# Designing a minibinder against a DUF192 domain-containing protein

The target is a DUF192 domain-containing protein.

Target sequence: MIYVKPDRRLTPLLCAALCAATMSLATSGAAAQGVPQNLPTVKLSAGMHQIQAMVAATPSQRQTGLMYRKDMAQHEGMLFIFEQPTQQCFWMRNTLLPLSIAFIADDGTVVNTDEMKPQTDESHCSAKPVRFVLEMNQGWFDKKGVKPGAKIAGAPFNTR

Starting binder sequence: GYFIDLDIDFDSYTKEELERQLAQLEEALAELIERLENGDPNAEEMIRDTKKMIEKIIEQLKKF

Co-folded model of the target and the binder:
Amino acid sequence: MIYVKPDRRLTPLLCAALCAATMSLATSGAAAQGVPQNLPTVKLSAGMHQIQAMVAATPSQRQTGLMYRKDMAQHEGMLFIFEQPTQQCFWMRNTLLPLSIAFIADDGTVVNTDEMKPQTDESHCSAKPVRFVLEMNQGWFDKKGVKPGAKIAGAPFNTR
Amino acid sequence: GYFIDLDIDFDSYTKEELERQLAQLEEALAELIERLENGDPNAEEMIRDTKKMIEKIIEQLKKF
């Protein structure tokens, strides 16, 4: 997006009025409360269990992840998609929900899983290079019997 | 969410892997700056974190 910050145009006083309204809040420069992101979803499955996962596909979407989210249904989660397989490391900074994580190979095979404590910066990394990472509510993989070697199915894995 | 853990053993990372991570972080930084300009309340803290990660990768690359 290209924009010109100085607005010296001949445009009417409306620009000045908008700028004046925003200036009245300039002294509230304390950081705004974080806001969870909402992203398009895909349907995945693990055996008979259905998953509705938001897709984080850009670098900033992947870094934001599930930060600031206070509620998430048990079948909901987030699928992180990377362009190339590398060791992927995740943390729980600014992440309020207790989460479980699965690191997933290109064919949908779960490589490893981990449990992650809210609001911690401890590193949780894939055991092998992967392009896919799935976060669910804590305990989801264990409760559903999804262990290393299990298959996650869905469009991202089928179209490889 | 995703981050680059620069406290992990860097002897296992190639120069090319570090350069790819740097490129992803620079792209993330550009996206976050645009989000900040659009009023995204998450962007300012994430920009700071991203810059710290970039600085650490650049420092690591000096070893090559």

All structures and binding effects described here are computed predictions, not measurements.

## The first helix

Binder Leu32 rests against target Ser60. Would you expect Leu32Phe to loosen the binder's hold? No, the predicted hold tightens, and this becomes the working design. Phe32 lies against target Pro59 and Gln63, and its broad ring probably covers this helical surface better. Binder Arg35 also gains a hydrogen bond to target Gln63 and binder Glu45 a salt bridge to target Arg93, while binder Pro41 loses its contacts.

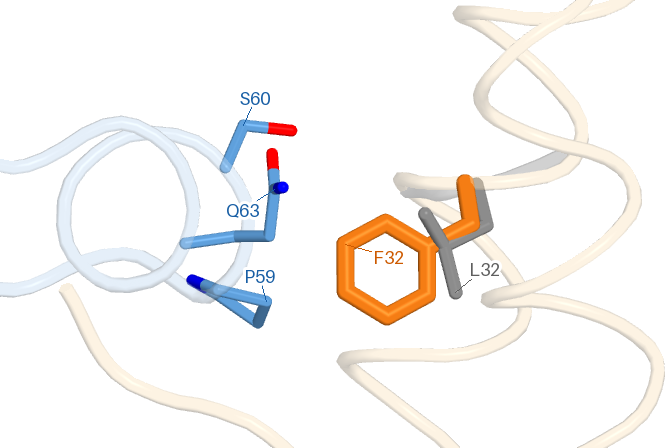
Leu32Phe near target Pro59, Ser60 and Gln63, with the old binder laid onto the new pose, the old side chain gray, the new one orange and target residues blue. These views use one predicted model apiece and draw its polar contacts as dashes; the text counts only contacts that most of the models share.

Binder Gln21 touches and hydrogen-bonds to target Thr86. Does the binder attach better after Gln21Tyr? No, it is predicted to attach about as before. The tyrosine only grazes target Gln84, so the lost bond seems to count for little.

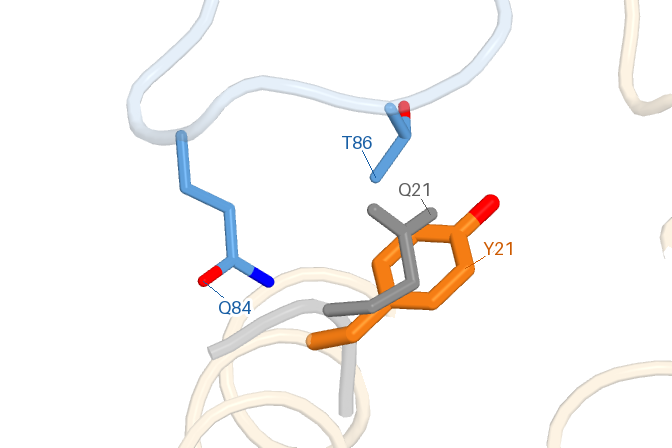
Gln21Tyr with target Gln84 and Thr86.

Binder Glu31 touches target Pro59 and hydrogen-bonds to both the side chain and backbone of target Ser60. What is the expected outcome of Glu31Arg? Probably diminished binding. Arginine keeps the Pro59 contact but loses both bonds, plausibly because its side chain donates hydrogen bonds and cannot replace a carboxylate as an acceptor.

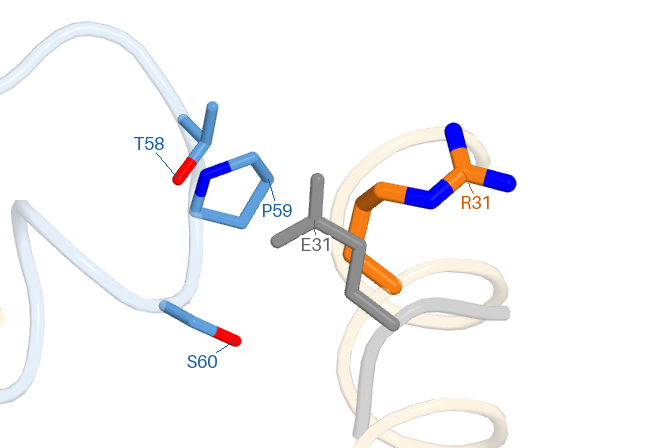
Glu31Arg with target Thr58, Pro59 and Ser60.

## The N-terminal loop and the two helices

Binder Asn42, in the second helix, has no stable contact in the working design. How would a binder carrying Asn42Asp fare? It is predicted to be on par. Aspartate just brushes target Tyr68, and the added charge appears to find no partner.

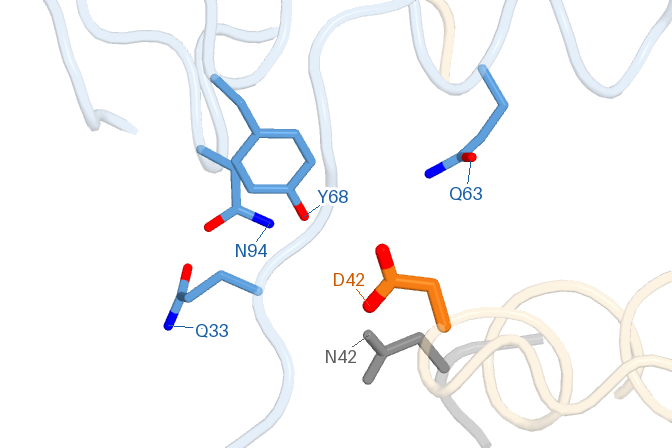
Asn42Asp with target Gln33, Gln63, Tyr68 and Asn94.

Binder Tyr2 nestles against target Arg62, Phe82 and Phe90, and makes a backbone-to-backbone hydrogen bond with Arg62. Does Tyr2Glu retain, exceed or fall short of the working design's binding? It falls far short in the prediction. The binder has no reliable placement, so new contacts cannot be read. A charged side chain is probably a poor partner for two phenylalanines, even with an arginine nearby.

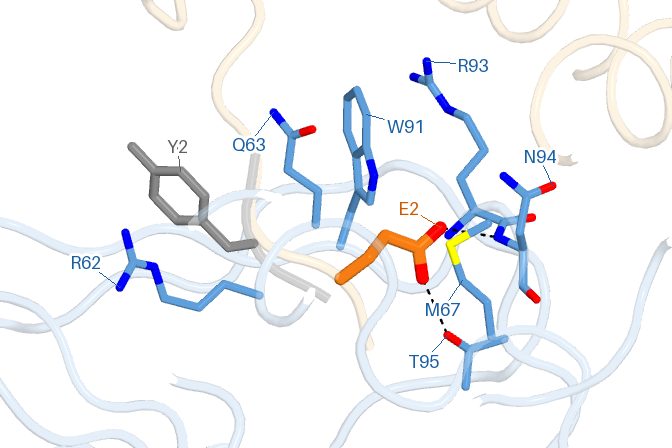
Tyr2Glu with target Arg62, Gln63, Met67, Trp91, Arg93, Asn94 and Thr95.

Is Gln21Glu, at the binder residue that bonds to target Thr86, likely to harm binding? No, it is likely neutral. Glutamate still touches Thr86 without the hydrogen bond, again suggesting that this bond is dispensable.

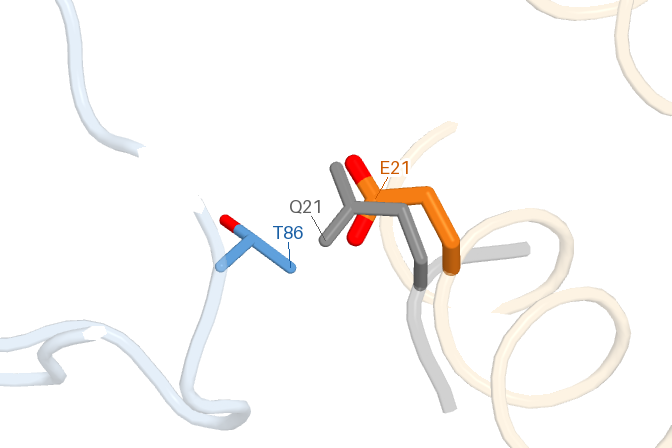
Gln21Glu with target Thr86.

Would you expect Tyr2Ile, replacing the ring that meets target Arg62, Phe82 and Phe90, to loosen the hold? Yes, the predicted hold loosens. Isoleucine keeps the backbone bond and touches target Arg62, Gln63 and Phe82, but misses Phe90. Being hydrophobic seems insufficient without the ring's reach and flat shape.

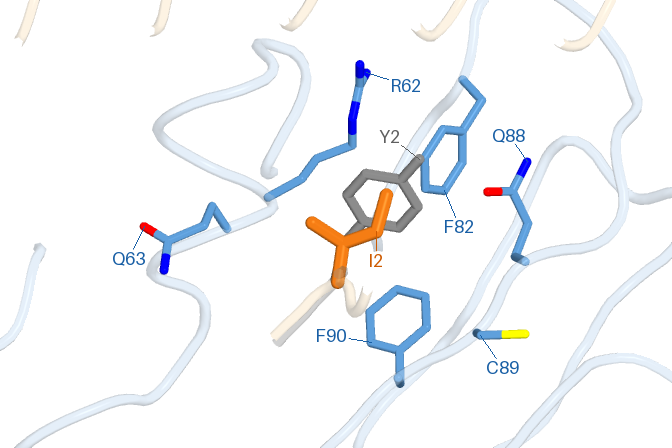
Tyr2Ile with target Arg62, Gln63, Phe82, Gln88, Cys89 and Phe90.

Does the binder attach better when Tyr2His puts a different ring beside those same target residues? No, it is predicted to attach far less well. No dependable pose emerges. Histidine is aromatic, but probably too small and polar to stand in for tyrosine.

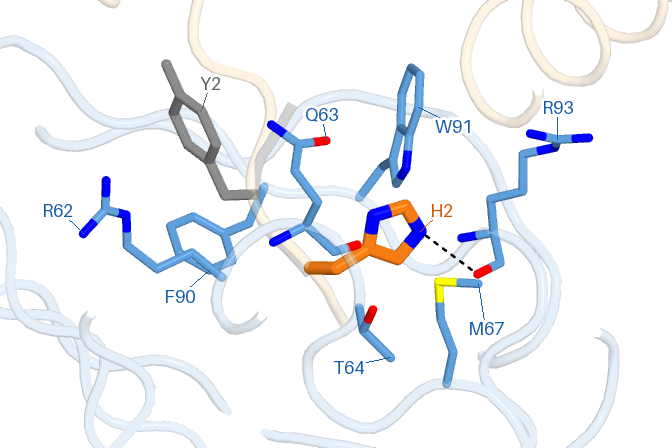
Tyr2His with target Arg62, Gln63, Thr64, Met67, Phe90, Trp91 and Arg93.

Binder Asn42 remains without a lasting partner on the target. What is the expected outcome of Asn42His? Probably unchanged binding. Histidine makes no persistent contact either, consistent with a position at the fringe of the interface.

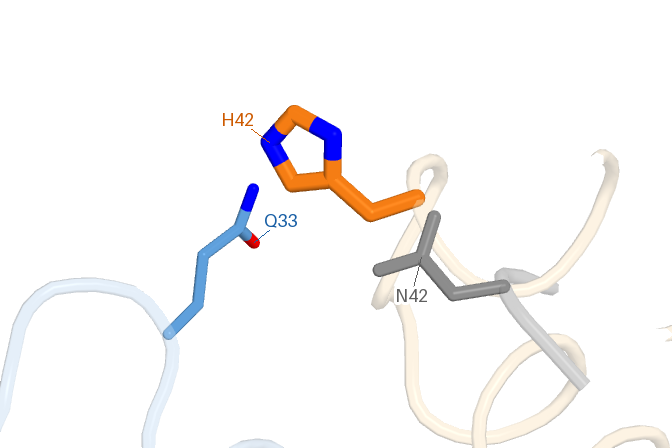
Asn42His with target Gln33.

Binder Asp5 sits against target Cys89. How would a binder carrying Asp5Phe fare? It is predicted to do worse than the working design. Phenylalanine finds no regular contact, and the binder shifts. Binder Ile4 gains contacts with target Cys89 and Trp91, but binder Tyr2 loses its backbone bond and binder Phe3 leaves target Trp91 and Ser123. The bulky ring may disturb how the loop is seated.

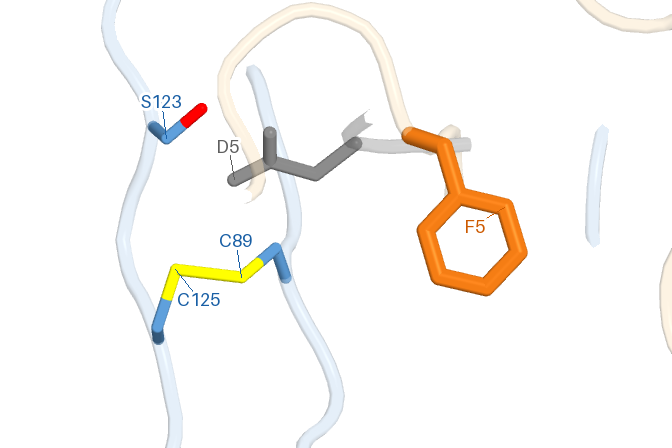
Asp5Phe with target Cys89, Ser123 and Cys125.

Does Asp5Arg, at the same contact with target Cys89, retain, exceed or fall short of the working design's binding? It is predicted to fall far short. Arginine touches target Cys89 and Gln87 and hydrogen-bonds to Gln87, yet the pose moves again. Both larger residues displace the binder, suggesting that a short side chain fits best, although the loss of negative charge could also matter.

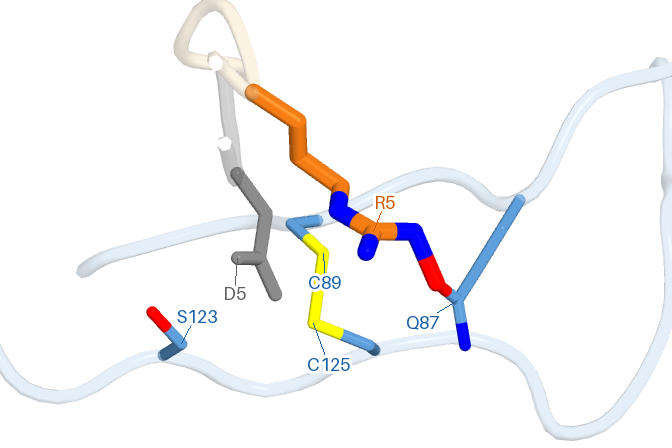
Asp5Arg with target Gln87, Cys89, Ser123 and Cys125.

## The helices and the loop leading into them

Binder Phe32 lies against target Pro59 and Gln63. Is Phe32Met likely to harm binding? Yes, the predicted harm is large. The binder's position becomes uncertain. Since leucine also does less well here, the site seems to prefer a rigid, flat ring to an aliphatic chain.

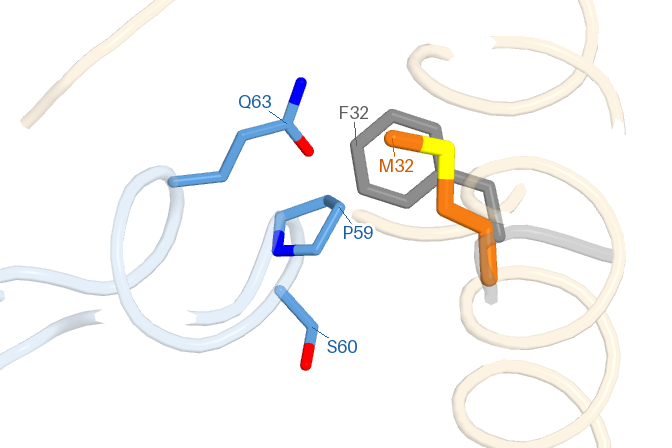
Phe32Met with target Pro59, Ser60 and Gln63.

Binder Tyr13 leans on target Thr86. Would you expect Tyr13Lys to loosen the hold? No, the predicted hold is about the same. Lysine only skims target Thr86 and Gln87, and the pose shifts. Binder Glu31 and Phe32 leave target Pro59, while binder Ala28 and Phe32 meet target Ser60, so new contacts may offset the losses.

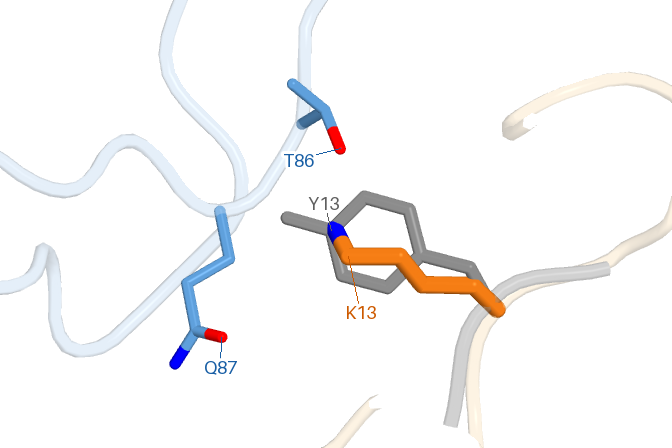
Tyr13Lys with target Thr86 and Gln87, the old binder laid onto the new pose.

Binder Glu45 forms a salt bridge with target Arg93. Does the binder attach better after Glu45Gln? No, it is predicted to attach less well. Glutamine still hydrogen-bonds to Arg93, and binder Phe32 loses touch with target Gln63. As the two side chains are nearly the same shape, the missing charge is the likely cause.

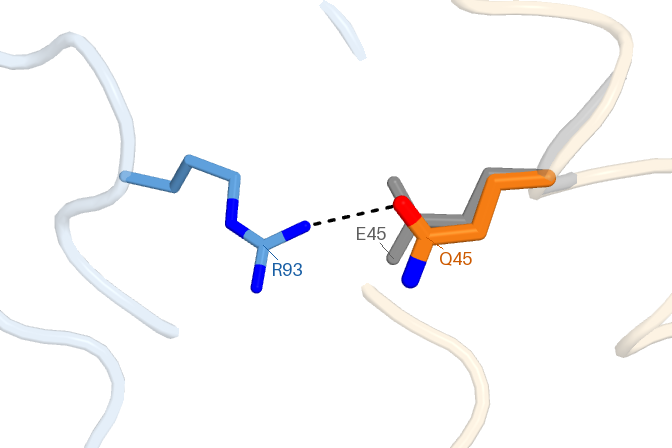
Glu45Gln with target Arg93, the old binder laid onto the new pose.

Binder Glu27 lies near the similarly charged target Glu83. What is the expected outcome of Glu27Ala? Probably unchanged binding. Alanine makes no consistent contact, and the pose shifts. Any repulsion may be too weak for its removal to help.

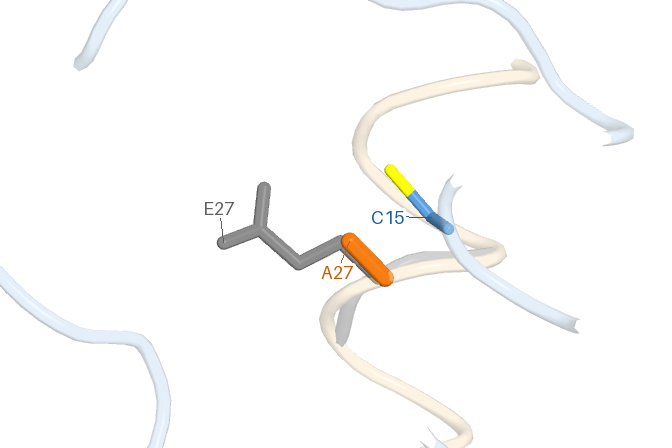
Glu27Ala with target Cys15, the old binder laid onto the new pose.

Binder Arg20 rests on target Gln84. How would a binder carrying Arg20Asn fare? It is predicted to do far better, and it becomes the working design. Asparagine still touches Gln84. Binder Tyr13 gains a hydrogen bond to target Gln87, and binder Gln24 touches target Phe82 and bonds to target Thr86. The shorter, neutral residue may let the helix settle more comfortably. However, those same gains accompany the unfavorable Tyr2Ile, so contacts alone do not explain the improvement.

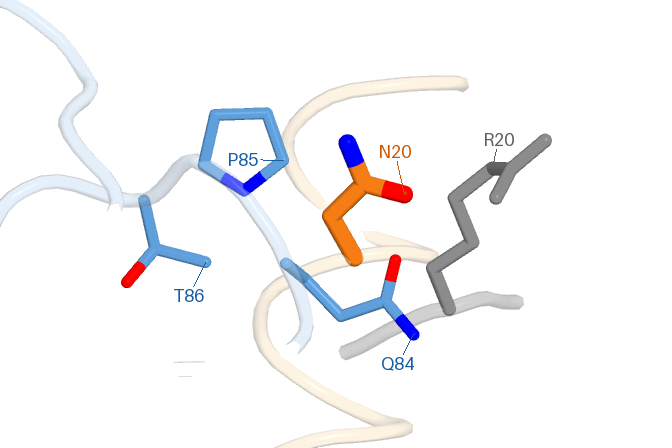
Arg20Asn with target Gln84, Pro85 and Thr86.

## The N-terminal loop and the first helix

With Asn20 in place, binder Tyr2 still meets target Arg62, Phe82 and Phe90. Does Tyr2Ile now retain, exceed or fall short of the working design's binding? It falls far short in the prediction. Isoleucine keeps the backbone bond and touches all three residues plus target Gln63, while binder Ile8 loses target Cys89. Reaching the same neighbors apparently does not reproduce the fit of a ring.

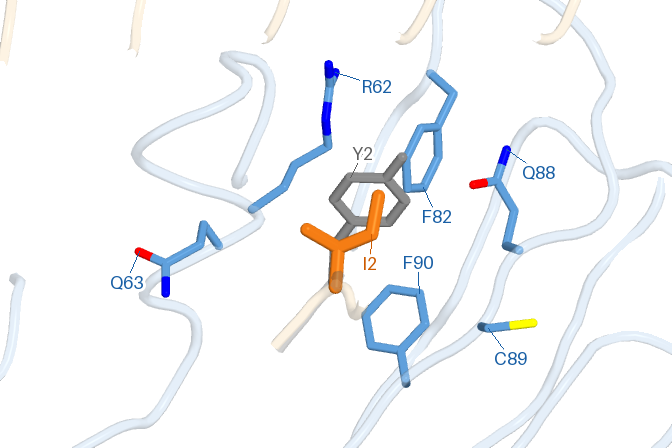
Tyr2Ile with target Arg62, Gln63, Phe82, Gln88, Cys89 and Phe90.

Binder Glu31 touches target Pro59 and Ser60 and hydrogen-bonds to the serine's side chain and backbone. Is Glu31Leu likely to harm binding? Yes, it is likely harmful. Leucine touches target Pro59, Ser60 and Gln63 but cannot make those bonds, and binder Ala28 and Phe32 come off Pro59. As with arginine, the loss of an acceptor for Ser60 probably explains the decline.

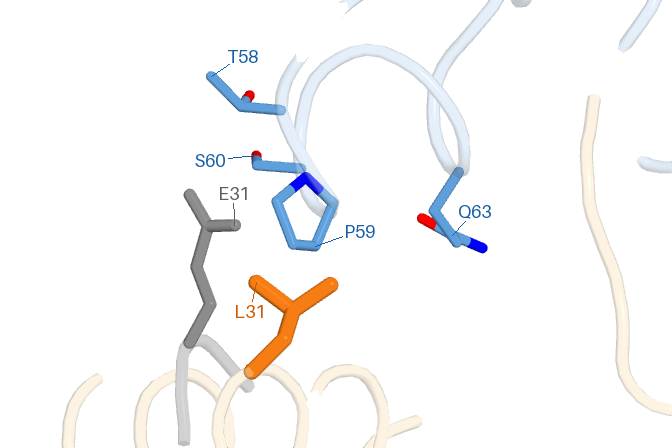
Glu31Leu with target Thr58, Pro59, Ser60 and Gln63.

## What this target wants from a binder

The best design carries Leu32Phe+Arg20Asn. It is predicted to bind far better than the starting binder, and its modelled interface is confident.

Final binder sequence: GYFIDLDIDFDSYTKEELENQLAQLEEALAEFIERLENGDPNAEEMIRDTKKMIEKIIEQLKKF

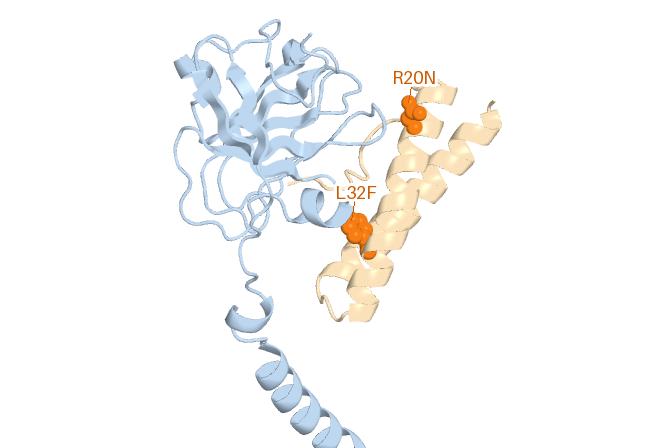
The whole final complex, with the target pale blue, the binder pale orange and the side chains that differ from the start as orange spheres.

In the binder's N-terminal loop, the predictions favor Tyr2 against target Arg62, Phe82 and Phe90, and the short Asp5 beside target Cys89 and Ser123. Binder Gly1 and Phe3 make backbone hydrogen bonds with target Trp91 and Cys89, respectively, though no trial varies them.

Along the binder's helices, the predictions favor the aromatic Phe32 over target Pro59 and Gln63, the hydrogen-bond acceptor Glu31 at target Ser60, and the negatively charged Glu45 opposite target Arg93. Beside target Gln84, they prefer the compact, neutral Asn20 to arginine.

Binder positions 13, 21, 27 and 42 tolerate the substitutions tried, with no predicted gain. The predictions argue against aliphatic chains at binder positions 2 and 32, a smaller polar or charged residue at 2, bulk at 5, and giving up the carboxylate at 31 or 45.